The target is the divalent-cation tolerance protein CutA from Gammaproteobacteria.

Target sequence: MYQIVLCTCPSNEVANEIAEALVKQSIAACVNIISNVSSVYLWQGNIEKNVEVQLIIKSKAAIFKQLADTITQLHPYDVPEIIALDISKGNQDYLTWLDESIHTHD

Starting nanobody sequence (both chains are numbered sequentially): QVQLQESGGGLVEAGGSLRLSCLGSGLTFSKYSIGWFRQAPGKEREFVASIKKKGNKTNYADSVKGRFTISRDNAKNTVYLQMSSLKPEDTAVYYCAGLGRPVPGVWGQGTQVTVSS

Predicted structure:
């Protein structure tokens, strides 16, 4: 099962470090880096807002544990945002490339 | 209730140095990753630096890398931000926050840093 994995980073430096590590280790085929994302959330009843960076990671369900472990080691937050969405359909040639780019052990 | 108190801000000339402190009460910093953030007038709060609870891995925003150094003293329950080669664009209120949850938290009042040209 092909997946998109979403991960939010506090800075471009963190985002680039994670993206390069995932691609270099063949854990992700490609990572999009979207800068200047505003994150809005509640903290103790107050609206908090920070500038962050969004990663969109193209990968496979079979390697998700290794992907999440690698992010957790590099990410400044103790509990980083790591959320997977299954890819229901895609251009077949693109998905073939995605599969070939990822090193799996099953 | 957990509280963080920032200190060490002030007015400094461009090229100067300051050391900010983040003192925790009601928590032990050795058990948490800690980050520094800043907010300039009219801008959103942005990440500056972080230090992980284990291995002391640090991260820096590109705009401060090579000029700022984050460190921790667990015996004093304190995290420091040593700022050198300060620039007018570093002018902001600086906040420290716990990074133990999926979002930064335990925001203090902040400490003002003003860099004159």
């Amino acid at each position: 099962m092909y997946q998109i994995v979403l991960c939010t980073c506090p800075s471009n430096e963190v985002a680039n470090e994670i993206a390069e590590a995932l691609v270099k280790q063949s854990i992700a085929a490609c990572v999009n880096i979207i800068s200047n994302v505003s994150s809005v959330y509640l903290w103790q009843g107050n609206i908090e807002k920070n500038v962050e960076v969004q990663l969109i990671i193209k990968s496979k369900a079979a390697i998700f544990k290794q992907l999440a472990d690698t992010i957790t080691q590099l990410h400044p937050y103790d509990v980083p945002e790591i959320i997977a969405l299954d890819i229901s359909k895609g251009n077949q040639d693109y998905l073939t490339w995605l599969d070939e780019s990822i090193h799996t052990h099953d | 209730q957990v509280q963080l108190q920032e200190s060490g801000g002030g007015l400094v000339e461009a090229g100067g140095s300051l050391r900010l402190s983040c003192l925790g009460s009601g928590l032990t910093f050795s058990k948490y990753s800690i980050g520094w953030f800043r907010q300039a007038p009219g801008k959103e709060r942005e990440f500056v630096a972080s230090i992980k609870k284990k291995g002391n891995k640090t991260n820096y925003a590109d705009s401060v890398k090579g000029r700022f150094t984050i460190s921790r003293d667990n015996a004093k329950n304190t995290v420091y931000l040593q700022m050198s080669s300060l620039k007018p664009e570093d002018t902001a209120v600086y906040y420290c926050a716990g990074l133990g949850r999926p979002v930064p938290g335990v925001w203090g009042q902040g400490t003002q840093v003003t860099v004159s040209s």

All structures and effects on binding described here come from computational prediction, not measurement.

## Mutant 1: K52Y

The K52Y mutant's predicted affinity for the target decreases sharply relative to the starting design, which remains the incumbent. The binder's Lys52, in CDR2, hydrogen-bonds to the backbone of target Thr72, Gln73 and His75, at the end of a helix. With tyrosine, no reliable complex is modelled. A rigid ring probably cannot replace a flexible amine among these backbone carbonyls.

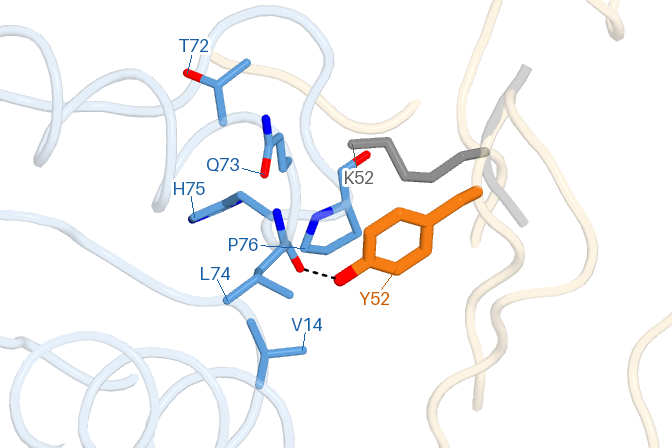
K52Y near target Thr72, Gln73 and His75, with the old side chain gray, the new one orange and target residues blue. Throughout, dashed lines are the polar contacts of just the one model drawn; the discussion ignores those that don't recur across predictions.

## Mutant 2: P102K

The P102K mutant is predicted to engage the target less strongly than the incumbent does. In CDR3, Pro102 rests against target Val79. Lysine forms a backbone hydrogen bond with that residue and salt bridges with target Glu52 and Glu81, but the binder's framework Glu44 loses its salt bridge to target Lys49. The new charge pairs apparently do not repay this loss and that of proline's rigidity.

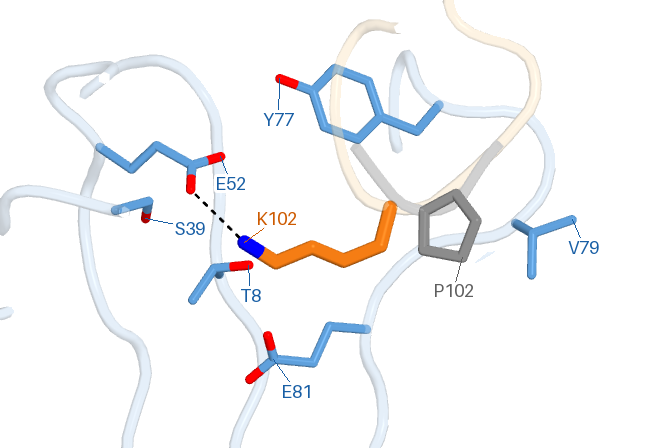
P102K with target Glu52, Val79 and Glu81.

## Mutant 3: G105P

With G105P in the binder, predicted affinity falls below the incumbent's. Gly105 in CDR3 only grazes target Trp43. Proline packs against target Tyr77, but the neighbouring binder Pro104 loses its backbone hydrogen bond to target Tyr41, and the Glu44 salt bridge also disappears. Consecutive prolines may constrain the loop unfavorably.

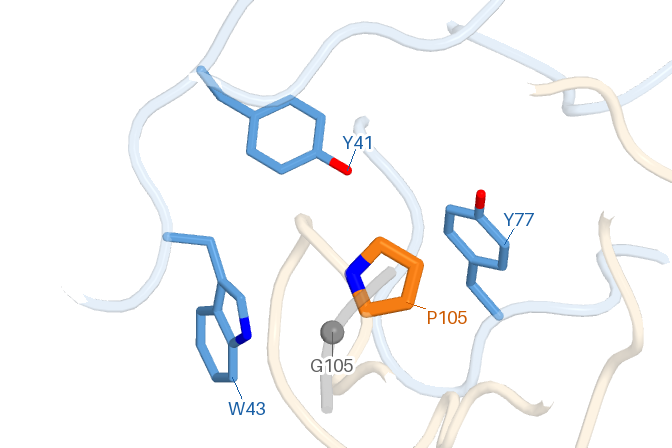
G105P with target Tyr41, Trp43 and Tyr77.

## Mutant 4: L99W

Once L99W is in the sequence, affinity is expected to be much lower. The binder's Leu99, in CDR3, packs against Pro76 and Tyr77 in a target loop and pairs its backbone with that of Asp78. The tryptophan mutant has no dependable binding mode, suggesting that the indole is too large for this site.

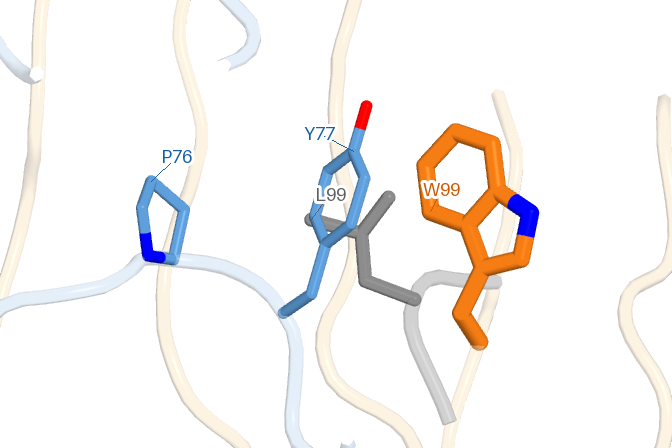
L99W laid onto the earlier design's pose, beside target Pro76 and Tyr77.

## Mutant 5: L99T

The predicted effect of L99T on binding is strongly negative. Threonine keeps the contacts with target Tyr77 and Asp78 but no longer packs on Pro76, and binder Ser33 loses its backbone hydrogen bond to Asp78. A short, polar side chain seems unable to cover the nonpolar surface that leucine reaches.

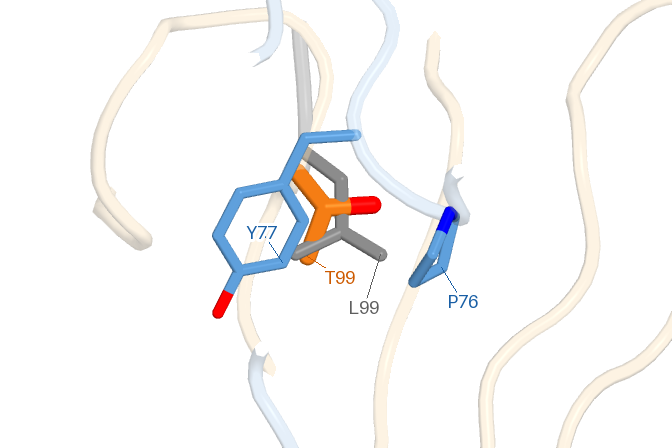
L99T with target Pro76 and Tyr77.

## Mutant 6: K53Q

The K53Q mutant's predicted affinity is roughly maintained, and the incumbent is kept. In CDR2, Lys53 packs against target Asp78 and forms a salt bridge with it, whereas glutamine offers a neutral hydrogen bond. Elsewhere, binder Lys52 loses some backbone bonds and framework Trp107 gains a hydrogen bond to target Tyr41. A positive charge at position 53 thus appears dispensable.

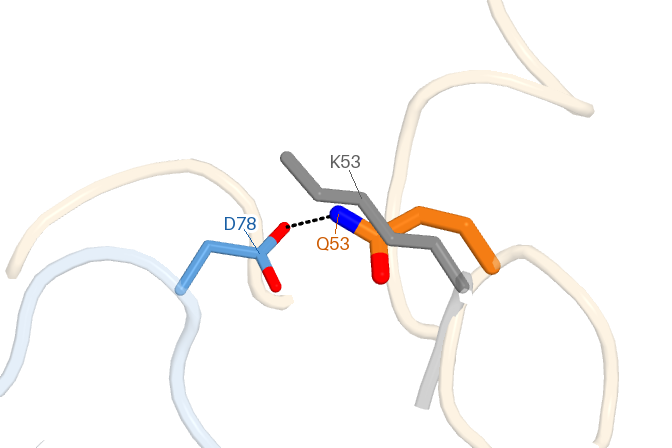
K53Q with target Asp78.

## Mutant 7: S33G and L99E

The mutant carrying S33G and L99E is predicted to engage the target far less strongly than the incumbent does. No credible complex emerges. Ser33 in CDR1 hydrogen-bonds to target Asp78 through both backbone and side chain, and glycine lacks the hydroxyl. Glutamate replaces leucine's nonpolar packing with a negative charge near the same aspartate. Either substitution could be responsible.

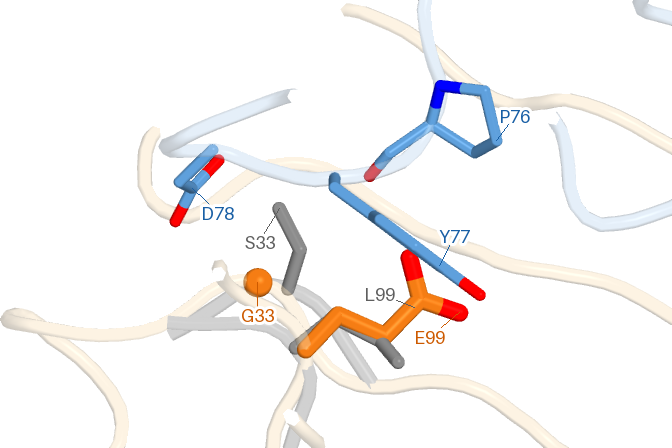
S33G and L99E with target Pro76, Tyr77 and Asp78.

## Mutant 8: R101F and P102G

With R101F and P102G in CDR3, predicted affinity decreases relative to the incumbent. Arg101 lies against target Trp43, but phenylalanine packs on target Val79 instead. Gly102 trades proline's packing on Val79 for a backbone hydrogen bond. The binder's Glu44 also loses contact with target Ser38 and Lys49, and its Asp62 approaches the like-charged target Glu13. The binder seems to shift, though neither substitution can be singled out.

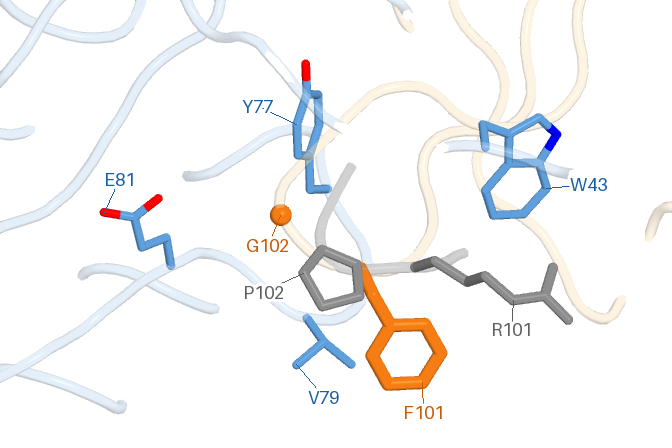
R101F and P102G with target Trp43 and Val79.

## Mutant 9: S50D

Once S50D is present, expected affinity is far lower. The binder's Ser50, in CDR2, makes only marginal contact with target Pro76, yet the aspartate mutant cannot be placed on the target with confidence. Burying a carboxylate beside a nonpolar ring, with no compensating charge, is a plausible cause.

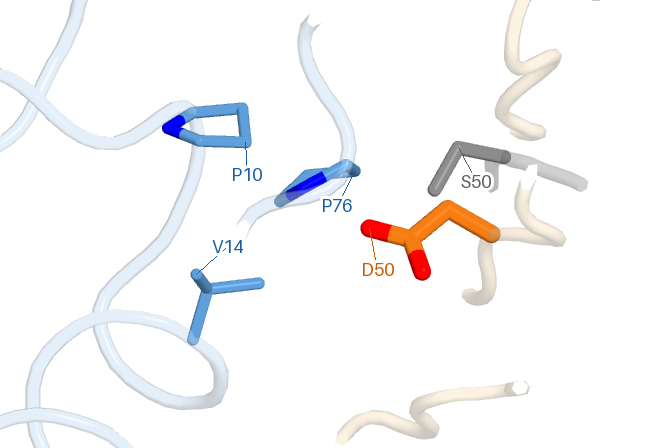
S50D with target Pro10, Val14 and Pro76.

## Mutant 10: S50D and R101D

The computed effect of S50D with R101D is strongly negative, again with no reliable complex. Aspartate at binder position 101 replaces the long arginine that lies on target Trp43 and adds negative charge near an acidic surface. Because S50D alone is already so damaging, the contribution of R101D is unknown.

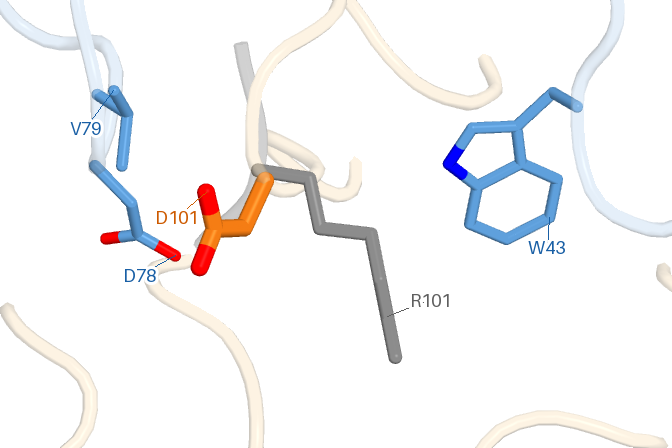
R101D with target Trp43, Asp78 and Val79.

## Mutant 11: S33R and N59Q

For the mutant combining S33R and N59Q, predicted affinity drops steeply. The binder's Asn59, in CDR2, hydrogen-bonds to Glu13 and Glu17 on a target helix and packs against Val14 and Pro76. No convincing pose is found for the mutant. Glutamine may overshoot these partners, or arginine may be too bulky for serine's place beside target Asp78, despite its complementary charge.

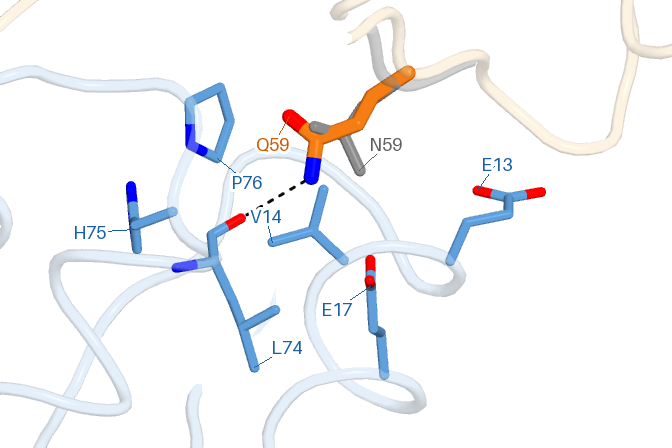
N59Q with target Glu13, Val14, Glu17 and Pro76.

## Mutant 12: P104M and G105A

The mutant with P104M and G105A is predicted to bind much more weakly than the incumbent. Pro104 packs on target Tyr41 and Tyr77 and hydrogen-bonds to Tyr41 through its backbone. Methionine merely skims the surface, while alanine, like glycine, hardly reaches target Trp43. Binder Arg101 also leaves Trp43. CDR3 appears to loosen from this aromatic patch, but the two effects are not separated.

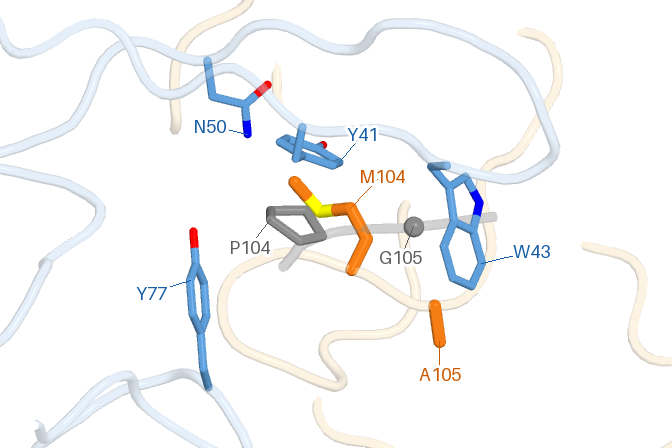
P104M and G105A with target Tyr41, Trp43 and Tyr77.

## Mutant 13: L99V

With L99V in the binder, predicted affinity falls far below the incumbent's. Like threonine, valine retains target Tyr77 and the backbone bond to Asp78 but loses Pro76. Binder Asn59 also gives up its hydrogen bond to target Glu17. Since valine is nonpolar, hydrophobicity alone seems insufficient, and leucine's length and shape probably matter.

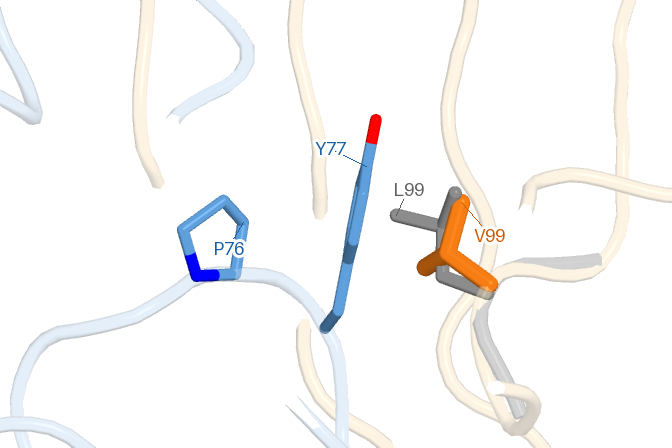
L99V with target Pro76 and Tyr77.

## Mutant 14: P104L

Once P104L is in the sequence, affinity is expected to be lower. Leucine still packs on target Tyr77 but loses both the packing and the hydrogen bond to Tyr41. Nearby, binder Arg101 moves from target Trp43 to Val79, which Pro102 no longer contacts. As with methionine, the rearrangement suggests that proline holds CDR3 in a shape suited to the target.

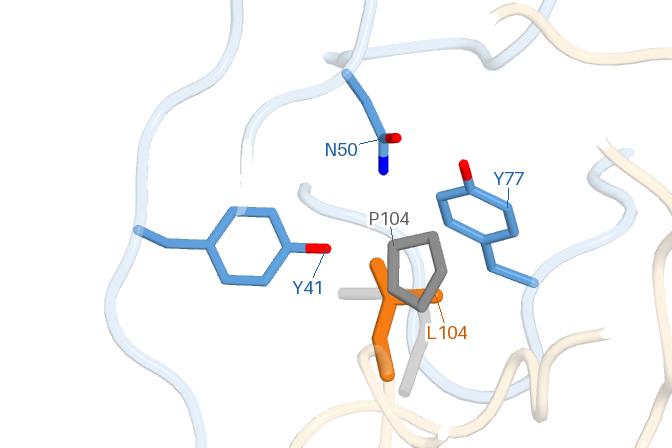
P104L with target Tyr41, Asn50 and Tyr77.

## Mutant 15: Y32I

The predicted effect of Y32I on binding is positive, and this mutant becomes the incumbent. Tyrosine and isoleucine at this CDR1 position both make only glancing contact with target Asp78. Binder Trp107 gains a hydrogen bond to target Tyr41 and packing on Asn50, while Lys52 and Lys53 lose some contacts. The same Trp107 gains accompany G105P, so the contacts do not clearly explain the improvement.

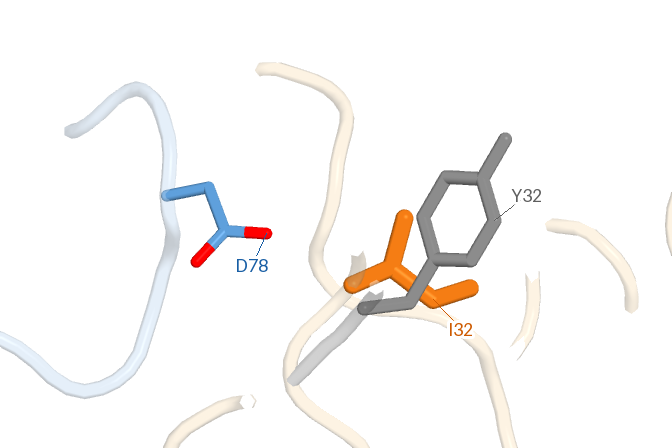
Y32I with target Asp78.

## Mutant 16: V103R

The V103R mutant's predicted affinity increases over that of the Y32I incumbent, and the substitution is carried forward. Val103 in CDR3 packs on target Tyr41. Arginine preserves that packing and adds a salt bridge with Glu52 on a target strand, although binder Pro104 no longer packs on Tyr41. The gain probably comes from a side chain that can both lie along the ring and reach the acid.

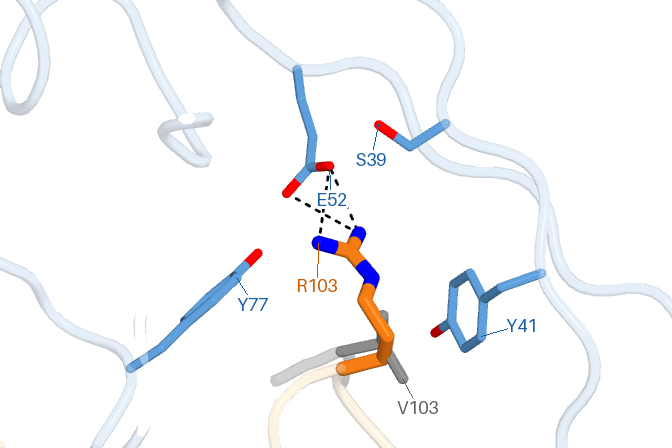
V103R with target Tyr41 and Glu52.

## Mutant 17: P102G

The P102G mutant is predicted to engage the target less strongly than the incumbent, which now carries Y32I and V103R. Glycine gives up proline's packing on target Val79, and a new salt bridge from binder Arg103 to target Glu81 does not compensate. As with P102K, added charge pairing seems a poor exchange for the proline ring.

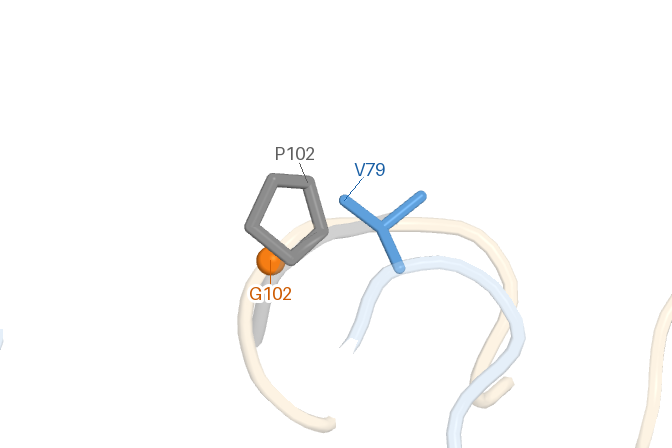
P102G with target Val79.

## Mutant 18: N59F and L99H

With N59F and L99H in the binder, predicted affinity decreases greatly relative to the incumbent. Phenylalanine packs on target Leu74, His75 and Pro76 but forfeits asparagine's contacts with Val14 and Glu17. Binder Lys57 also loses its salt bridge to Glu17 and its packing on Leu74. Histidine, like threonine and valine, misses target Pro76. Both substitutions may contribute.

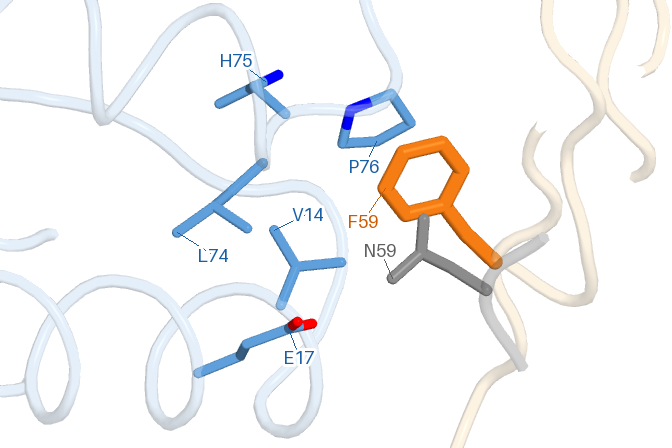
N59F with target Val14, Glu17, Leu74, His75 and Pro76.

## Mutant 19: I34M and G105S

Once I34M and G105S are added, affinity is expected to be higher, and this mutant replaces the incumbent. Neither isoleucine nor methionine at CDR1 position 34 contacts the target consistently. Ser105 packs against target Trp43, which glycine only brushes. That contact is a plausible source of the gain, but an indirect effect of Met34 cannot be excluded.

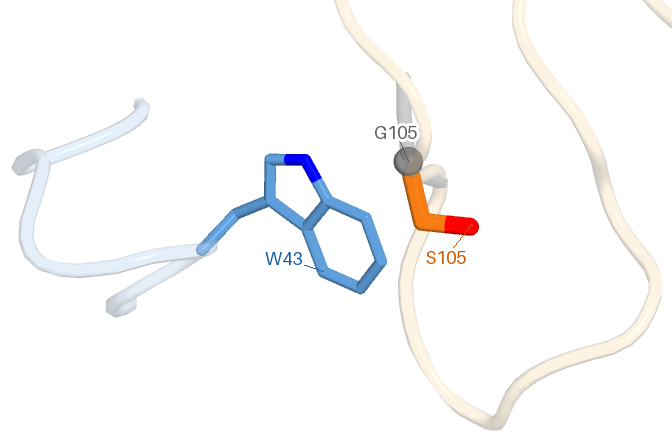
G105S with target Trp43.

## Final design and target preferences

The best design carries Y32I, I34M, V103R and G105S. Its interface is modelled with confidence, and its predicted binding is much stronger than that of the starting design.

Final sequence: QVQLQESGGGLVEAGGSLRLSCLGSGLTFSKISMGWFRQAPGKEREFVASIKKKGNKTNYADSVKGRFTISRDNAKNTVYLQMSSLKPEDTAVYYCAGLGRPRPSVWGQGTQVTVSS

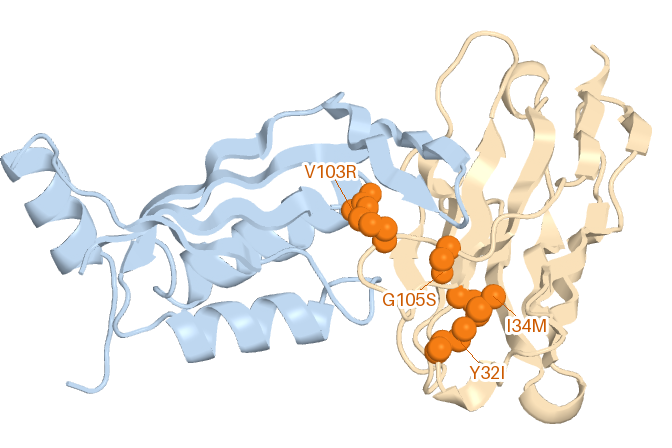
The final complex, with the target pale blue, the binder pale orange and side chains that differ from the start as orange spheres.

The predictions favor a close fit to the target loop from Pro76 to Val79. This means leucine at binder position 99 to span Pro76 and Tyr77, proline at 102 against Val79, and a small hydrogen-bonding serine at 33 beside Asp78. Position 53 accepts lysine or glutamine. Along the target helices, the favored designs retain Lys52 for backbone hydrogen bonds, and Asn59 and Lys57 for the acidic patch around Glu13 and Glu17.

On the target strands, the predictions favor arginine at binder position 103 to join Tyr41 and Glu52, proline at 104, and packing on Trp43 from Arg101, Ser105, Val106 and Trp107. Framework Glu44 and Arg45 supply salt bridges to target Lys49 and Glu48. Isoleucine at 32 is favored for unclear reasons, and Ser105 and Met34 are supported only as a pair.

The predictions disfavor an acid at binder position 50, tyrosine at 52, shorter or bulkier residues at 99, loss of either CDR3 proline, and an extra proline at 105. Added positive charge appears useful against this acidic surface when the residue keeps the packing of the one it replaces.